Engineer: The target is a DinB family protein.

Target sequence: MEQFNHISDELRRLIVNWEQKLKGLSEEVITKNKNSQFRNIKQIVGHMVDSASNNTHRVIHLQYQKSPINFPDYANLGINDKWLAIQNYNQKDWQELVQLWKHANLHFCHVIENIDPSKLRNIWIAATRQEISLKAMIEDFPRHFKLHLNEIDELIKVD

Starting minibinder sequence: MRARMDLRPDMSALEILEQVARFLRDNRGFLEERNYRLIVRDVERMIRDGRKAGNFAIVLEEARTLARRLKEHVEEEARRRR

The two are predicted to dock like this:
Amino acid sequence: MEQFNHISDELRRLIVNWEQKLKGLSEEVITKNKNSQFRNIKQIVGHMVDSASNNTHRVIHLQYQKSPINFPDYANLGINDKWLAIQNYNQKDWQELVQLWKHANLHFCHVIENIDPSKLRNIWIAATRQEISLKAMIEDFPRHFKLHLNEIDELIKVD
Amino acid sequence: MRARMDLRPDMSALEILEQVARFLRDNRGFLEERNYRLIVRDVERMIRDGRKAGNFAIVLEEARTLARRLKEHVEEEARRRR
């Protein structure tokens, strides 16, 4: 139970702090500036929702299916663009999107706090053919999460 | 005639990033200065990360995504300017 509490505690602190920062952003700020992949803040936050949702489902599948598992990718091989287009985050109300982002990531925190430790070595085979354990996947999530927060921070500061 | 970006499924991340660097140089006029700088920074970071790790697989999907989005942007901008 306590194995990932450091990770979930860090994520929870970041979610609380960034919810306030995101809520205060204007429509101009969240749509105008784009990162190196030509995505605005609204799309980056939407991608983070997809990341939380897909990682939550994958954590669940890794605990009951026979290892190794195959699981649909939400980001690799151009699939991220398809997901963003279908999700249509740019047309979503910003405050609703921020709440979805908050609660999707809080639920991921809840799930990783309740992992069956006997399943930590179970393997997911990524679309890139890399074998990734449940443990390694969870340990890497904060890096990905913070990467996108840093992208958002840079887009806020570009006046 | 502008240089094409040939993104084959079997390309390494380094090969992709080298094509991106050439494509950026050849198509700079289709990019706002800020976006150009962000892309260059990310290309350089991915190359450094792959070399330090001794494993470019760690940046492969980021490199693919960047290359595809850059190609799409330049193609769209070129159509708008015709």
């Amino acid at each position: 139970m306590e194995q990932f509490n450091h990770i979930s505690d860090e994520l929870r602190r970041l979610i609380v702090n960034w919810e306030q920062k995101l809520k205060g952003l204007s429509e101009e700020v969240i749509t105008k500036n784009k990162n190196s992949q030509f995505r605005n803040i609204k799309q980056i936050v939407g991608h983070m929702v997809d990341s939380a949702s897909n990682n939550t489902h994958r954590v669940i599948h890794l605990q009951y299916q026979k290892s190794p598992i195959n699981f649909p990718d939400y980001a690799n091989l151009g699939i991220n663009d398809k997901w963003l287009a279908i999700q249509n985050y740019n047309q979503k109300d910003w405050q609703e999107l921020v709440q979805l982002w908050k609660h999707a990531n809080l639920h991921f925190c809840h799930v990783i706090e309740n992992i069956d430790p006997s399943k930590l070595r179970n393997i997911w085979i990524a679309a890139t053919r890399q074998e990734i354990s449940l443990k390694a996947m969870i340990e890497d999530f904060p890096r990905h999460f913070k990467l996108h927060l840093n992208e958002i921070d840079e887009l806020i500061k570009v006046d | 005639m502008r240089a094409r970006m040939d993104l084959r499924p079997d390309m390494s991340a380094l090969e992709i990033l080298e094509q991106v660097a050439r494509f950026l140089r050849d198509n700079r006029g289709f990019l706002e200065e800020r976006n150009y700088r962000l892309i260059v920074r990310d290309v350089e970071r991915m190359i450094r990360d792959g070399r330090k790790a001794g494993n470019f697989a760690i940046v492969l999907e980021e490199a693919r995504t960047l290359a595809r989005r850059l190609k799409e942007h330049v193609e769209e901008e070129a159509r708008r300017r015709r």

All structures and binding effects here are computed, not measured.

Is E61Y with R69N harmful or helpful to the binder?

Analyst: Harmful, by prediction. Binder Glu61 meets target Asn76, Leu77 and Thr128, while binder Arg69 hydrogen-bonds to the backbone of target Gln37 and Phe38 and salt-bridges Asp81. The variant cannot be placed reliably, and neither mutation can be blamed separately.

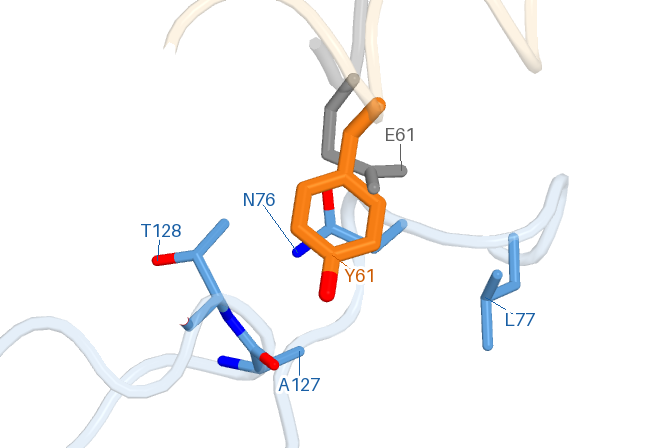
E61Y, with the old side chain gray, the new one orange, and target Asn76, Leu77 and Thr128 blue. Throughout, dashed lines are the polar contacts of just the one model drawn; the description keeps to bonds found in a majority of the models.

Engineer: What would you expect P9L with D49E to do to binding?

Analyst: Probably strengthen it, so this becomes the running best. Binder position 9, in a loop, and position 49, in helix 2, lack stable target contacts before and after, leaving the gain unexplained.

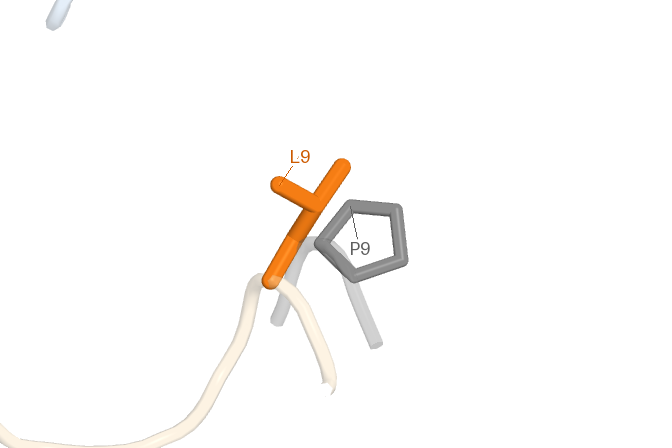
P9L, with no target residue near enough to show.

Engineer: True or false: R41K with E61D weakens binding.

Analyst: False; predicted binding barely shifts, and neither is kept. Both preserve charge. Binder Lys41 retains the salt bridge to target Glu154, and the shorter Asp61 still reaches target Asn76 and the Leu77 backbone, though not Thr128.

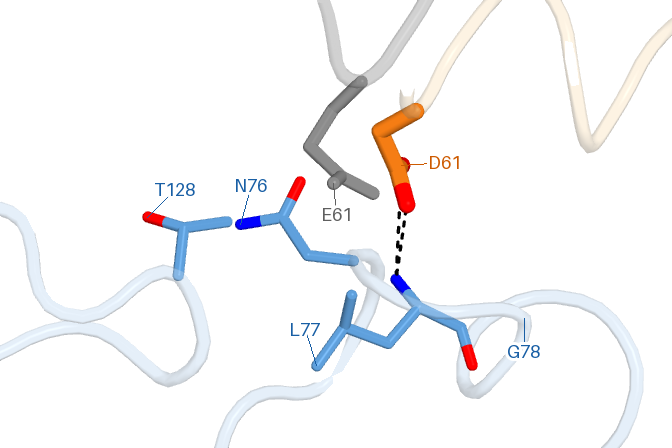
E61D beside target Asn76, Leu77 and Thr128.

Engineer: Does R69Y lose or gain affinity relative to the running best?

Analyst: It loses a great deal of predicted affinity, with no reliable bound arrangement. Tyrosine at this helix 3 position cannot form the salt bridge to target Asp81, and probably cannot copy arginine's hydrogen bonds to the target backbone either.

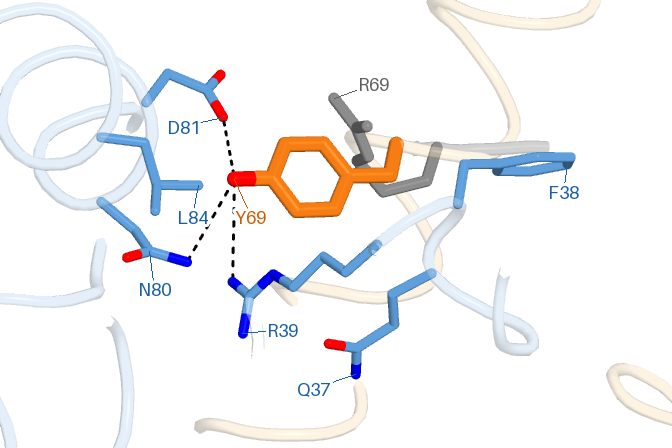
R69Y beside target Gln37, Phe38, Arg39 and Asp81.

Engineer: How would you describe the impact of R64T?

Analyst: Positive, in the predictions, and it is kept. On helix 3, binder Arg64 only grazes target Leu77, and threonine has no lasting contact. The benefit may come from resettling nearby: binder Leu9 now meets target Leu77, binder Leu60 meets target Thr128, and binder Glu61 trades target Asn76 and Thr128 for Ala75.

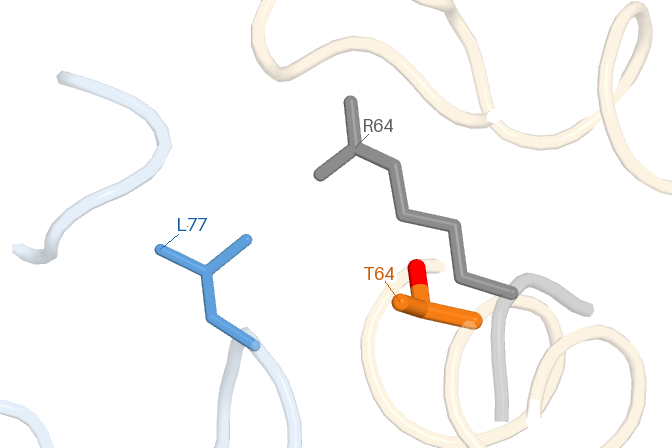
R64T near target Leu77.

Engineer: Is N35W with R69I harmful or helpful?

Analyst: Harmful, as modelled. Binder Trp35 lies against target Ser36 as well as Phe38, but binder Ile39 loses both. Binder Ile69 touches target Gln37 and Phe38 without arginine's hydrogen bonds or salt bridge, a plausible cost.

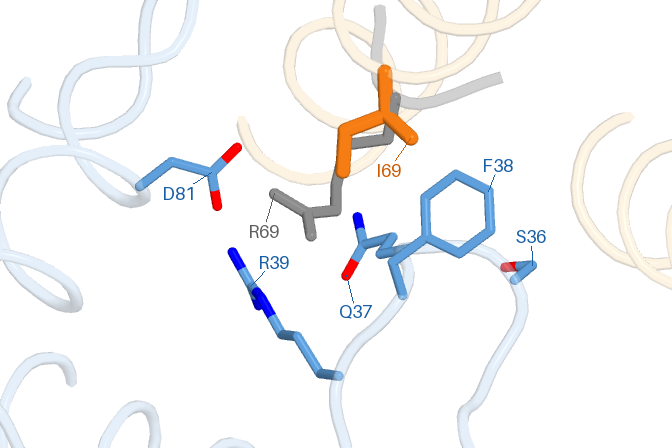
R69I beside target Gln37, Phe38 and Asp81.

Engineer: What should E33P with E61D do to binding strength?

Analyst: It is expected to weaken it. Binder residue 33 stays off the interface and residue 61 keeps touching target Ala75, so contacts offer no explanation. Proline may disturb helix 2, since it lacks a backbone hydrogen-bond donor.

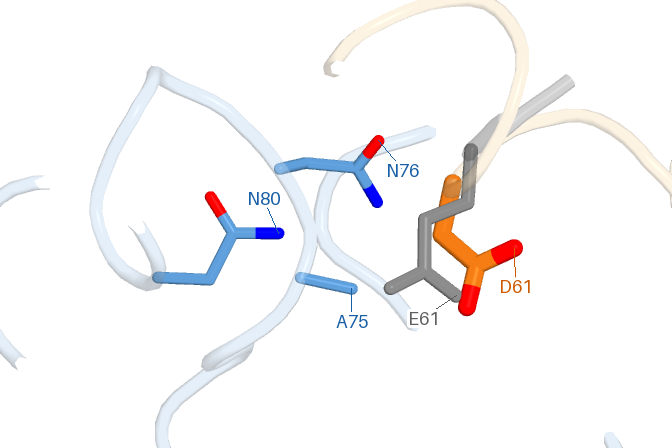
E61D near target Ala75, Asn76 and Asn80.

Engineer: True or false: M1V with I58F makes a weaker binder.

Analyst: False, it is predicted to be stronger, and both carry forward. Binder Ile58, on helix 3, only brushes target Arg143. Phe58 rests against target Ile132, Ala136 and Asp140, and its backbone hydrogen-bonds to Arg143. The larger ring plausibly covers surface that isoleucine misses. Binder residue 1 makes no stable contact, though its contribution is not separated.

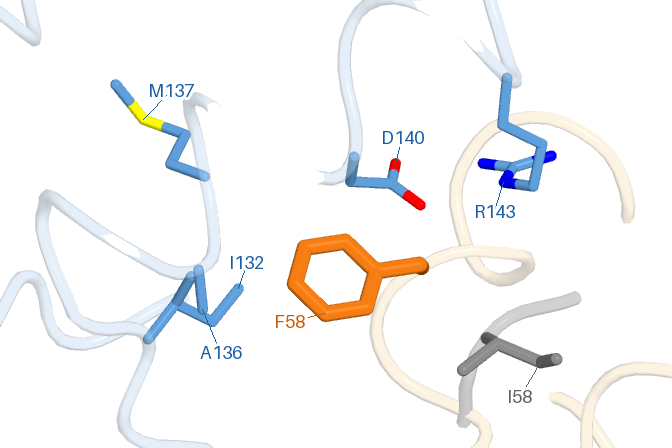
I58F among target Ile132, Ala136, Asp140 and Arg143.

Engineer: Does D42N lose or gain affinity?

Analyst: It loses predicted affinity. On helix 2, asparagine keeps the hydrogen bond to target Ser36 and removes a negative charge near target Glu151, which sounds favorable. However, binder Asn35 loses target Phe38 and binder Leu66 loses target Ser36, so aspartate may help seat this target loop.

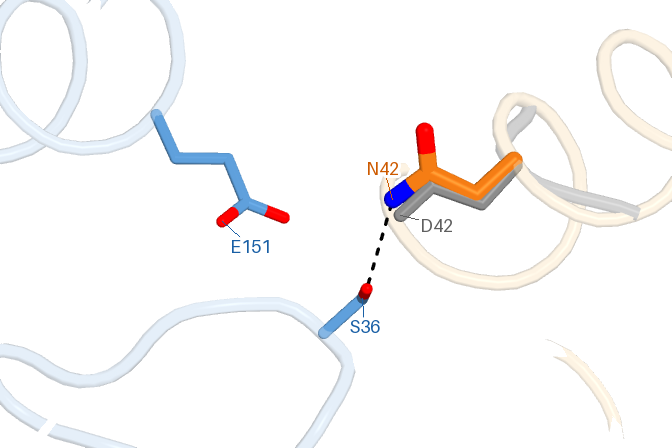
D42N with target Ser36 and Glu151.

Engineer: What is the impact of G50A with T64R?

Analyst: Negative, as computed. Binder residue 50 stays off the interface, and Arg64 merely skims target Leu77 and Thr128. Binder Phe58 loses its hydrogen bond to target Arg143, and binder Leu66 leaves target Ser36. Either mutation could be responsible.

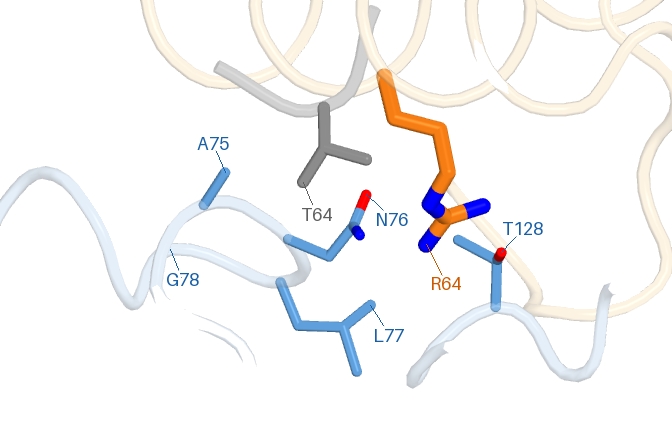
T64R near target Ala75, Asn76, Leu77 and Thr128.

Engineer: Is D42Q with R68Y harmful or helpful?

Analyst: Harmful, the predictions suggest. Binder Gln42 loses the hydrogen bond to target Ser36, perhaps because it is too long, and binder Leu38 slips off target Asn35. Binder Tyr68 sits against target Gly78 as arginine does.

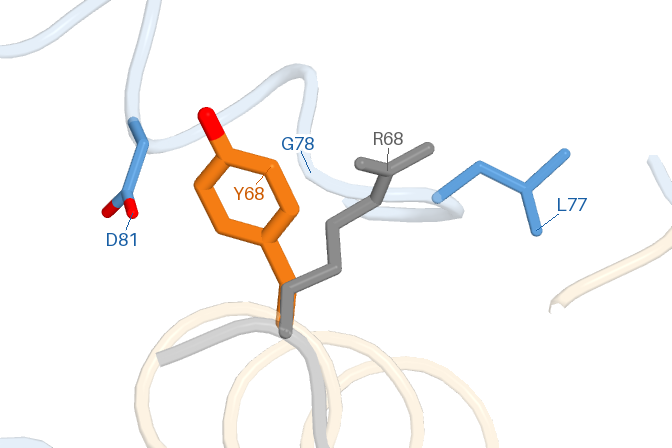
R68Y beside target Leu77, Gly78 and Asp81.

Engineer: What do you expect from E61D alone?

Analyst: Weaker predicted binding. In the running best, binder Glu61 hydrogen-bonds to target Asn80. Aspartate, one carbon shorter, keeps target Ala75 but loses that bond. Reach may matter in this arrangement, whereas the earlier design that tolerates E61D with R41K has no such bond to lose.

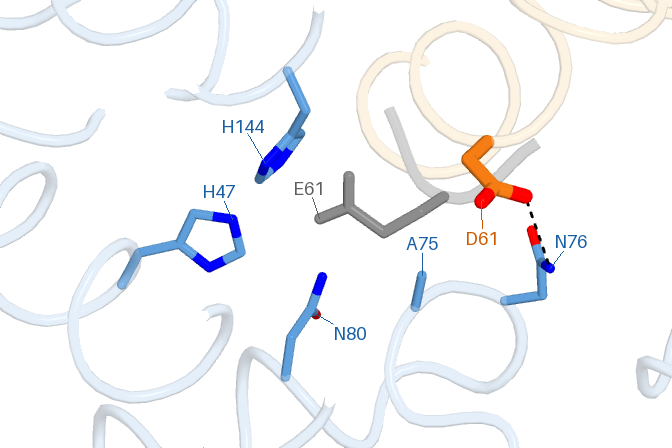
E61D with target Ala75, Asn76 and Asn80.

Engineer: True or false: L31I with T64V weakens binding.

Analyst: False; modelled binding hardly moves, and the running best stands. Binder loop residue 31 gives up a faint touch on target Phe38, while binder Val64 settles against target Asn76. These small changes may cancel, or simply matter little.

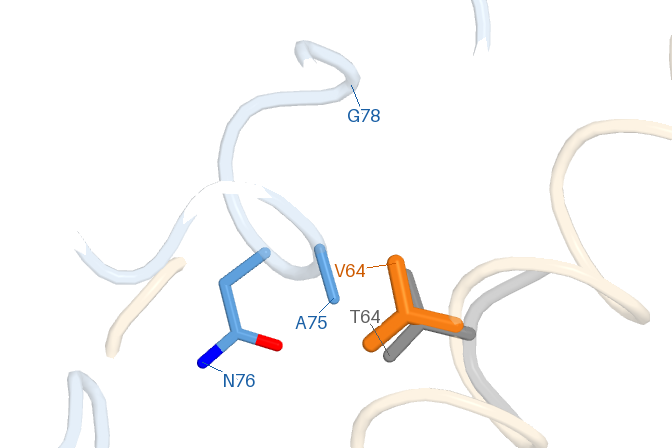
T64V near target Ala75, Asn76 and Gly78.

Engineer: Does A57P with T64R lose or gain affinity?

Analyst: It gains predicted affinity and becomes the running best. On helix 3, binder Pro57 adds target Ile132 to alanine's contact with Gln130. Binder Arg64 now lies against target Asn76 and hydrogen-bonds to its backbone. Given its earlier showings, arginine's value here seems to depend on its surroundings, and neither mutation earns sole credit.

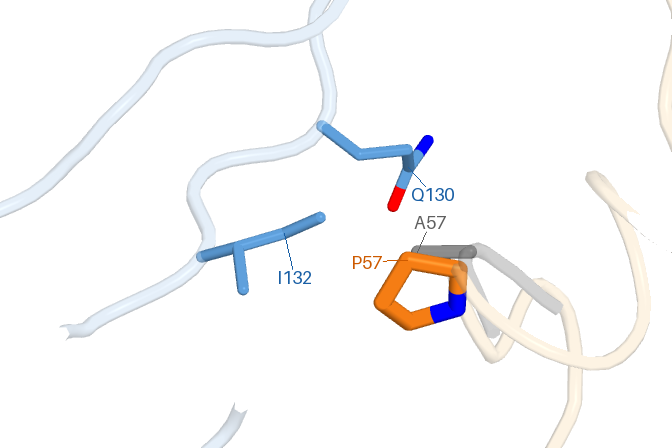
A57P beside target Gln130 and Ile132.

Engineer: How would you describe the impact of L38S with L60H?

Analyst: Strongly negative, by prediction. Binder Leu38 nestles against target Asn35 and Ser36, which the small serine scarcely reaches. Binder His60 keeps target Thr128 but loses Gln130, and binder Pro57 leaves target Ile132. Nonpolar bulk appears useful even against these polar residues.

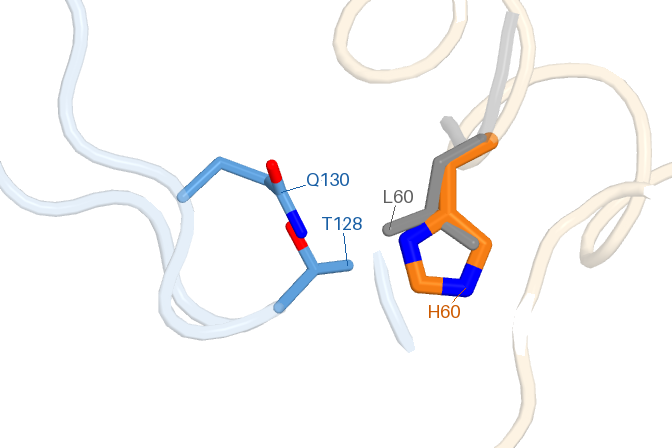
L60H beside target Thr128 and Gln130.

Engineer: Is M11V with N35I harmful or helpful?

Analyst: Harmful, as modelled. Binder loop residue 11 stays off the interface, and binder Ile35 meets target Phe38 as asparagine does. The cost may be indirect: binder Leu9 loses target Leu77 and Ala127, and binder Ile39 loses target Phe38.

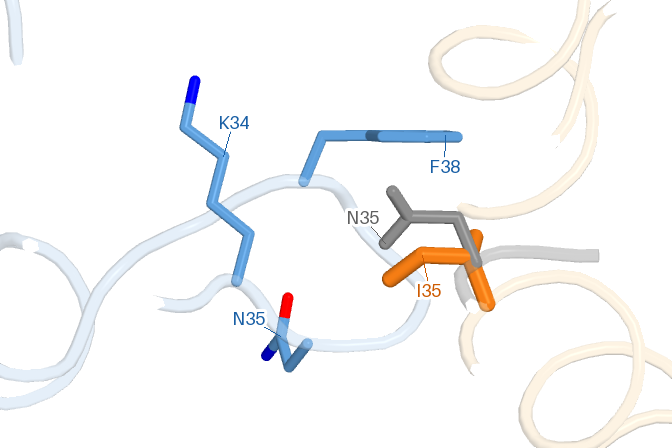
N35I near target Lys34, Asn35 and Phe38.

Engineer: What would you expect F58I with E61V to do?

Analyst: Weaken predicted binding greatly. Binder Phe58 covers target Ile132, Met137 and Asp140, and binder Glu61 meets target Ala75 and Asn76. Neither smaller, branched replacement holds a stable contact, so helix 3 probably loses support at both patches.

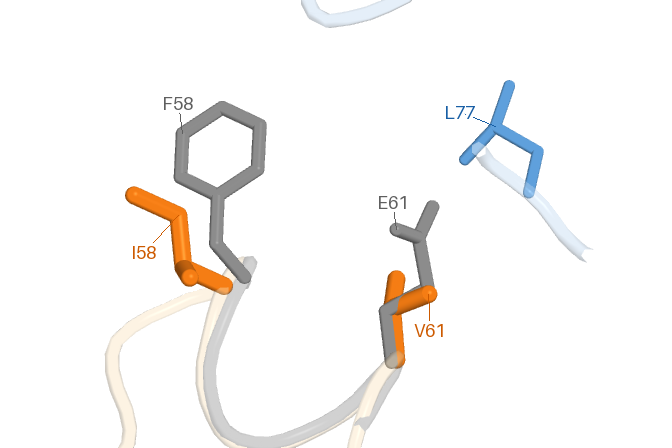
F58I and E61V near target Leu77, with the old binder laid onto the new pose.

Engineer: Which design is best overall?

Analyst: The one carrying M1V, P9L, D49E, A57P and I58F, with position 64 back to arginine. It is predicted to bind far better than the start, with a confidently modelled interface.

Final sequence: VRARMDLRLDMSALEILEQVARFLRDNRGFLEERNYRLIVRDVERMIREGRKAGNFPFVLEEARTLARRLKEHVEEEARRRR

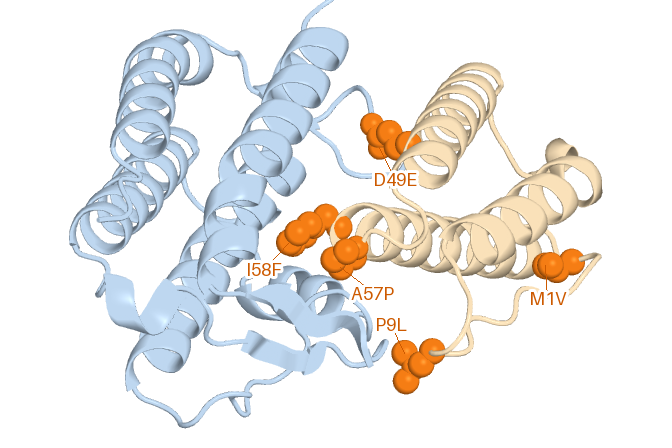
The final complex, with the target pale blue, the binder pale orange and side chains that differ from the start as orange spheres.

Engineer: What does this target want from a binder?

Analyst: The predictions favor an interface built on helices 2 and 3. Single mutations give the clearest support for binder Arg69, facing target Asp81 and the Gln37 backbone; binder Asp42, bonding to target Ser36; and the reach of binder Glu61, beside target Ala75 and Asn76.

Paired mutations suggest an aromatic ring at binder position 58 against target Ile132 and Met137, proline at 57, and leucines at 9, 38 and 60. Target Phe38 is surrounded by binder Leu31, Asn35, Ile39, Leu70 and His73. Either arginine or lysine at binder position 41 pairs with target Glu154, while the choice at 64 depends on context.

The predictions disfavor replacing binder Arg69, putting an amide at 42 or shortening Glu61. With less certainty about individual blame, they also argue against shrinking Phe58, polar replacements for Leu38 and Leu60, bulky nonpolar residues at 35, and proline at 33 in helix 2.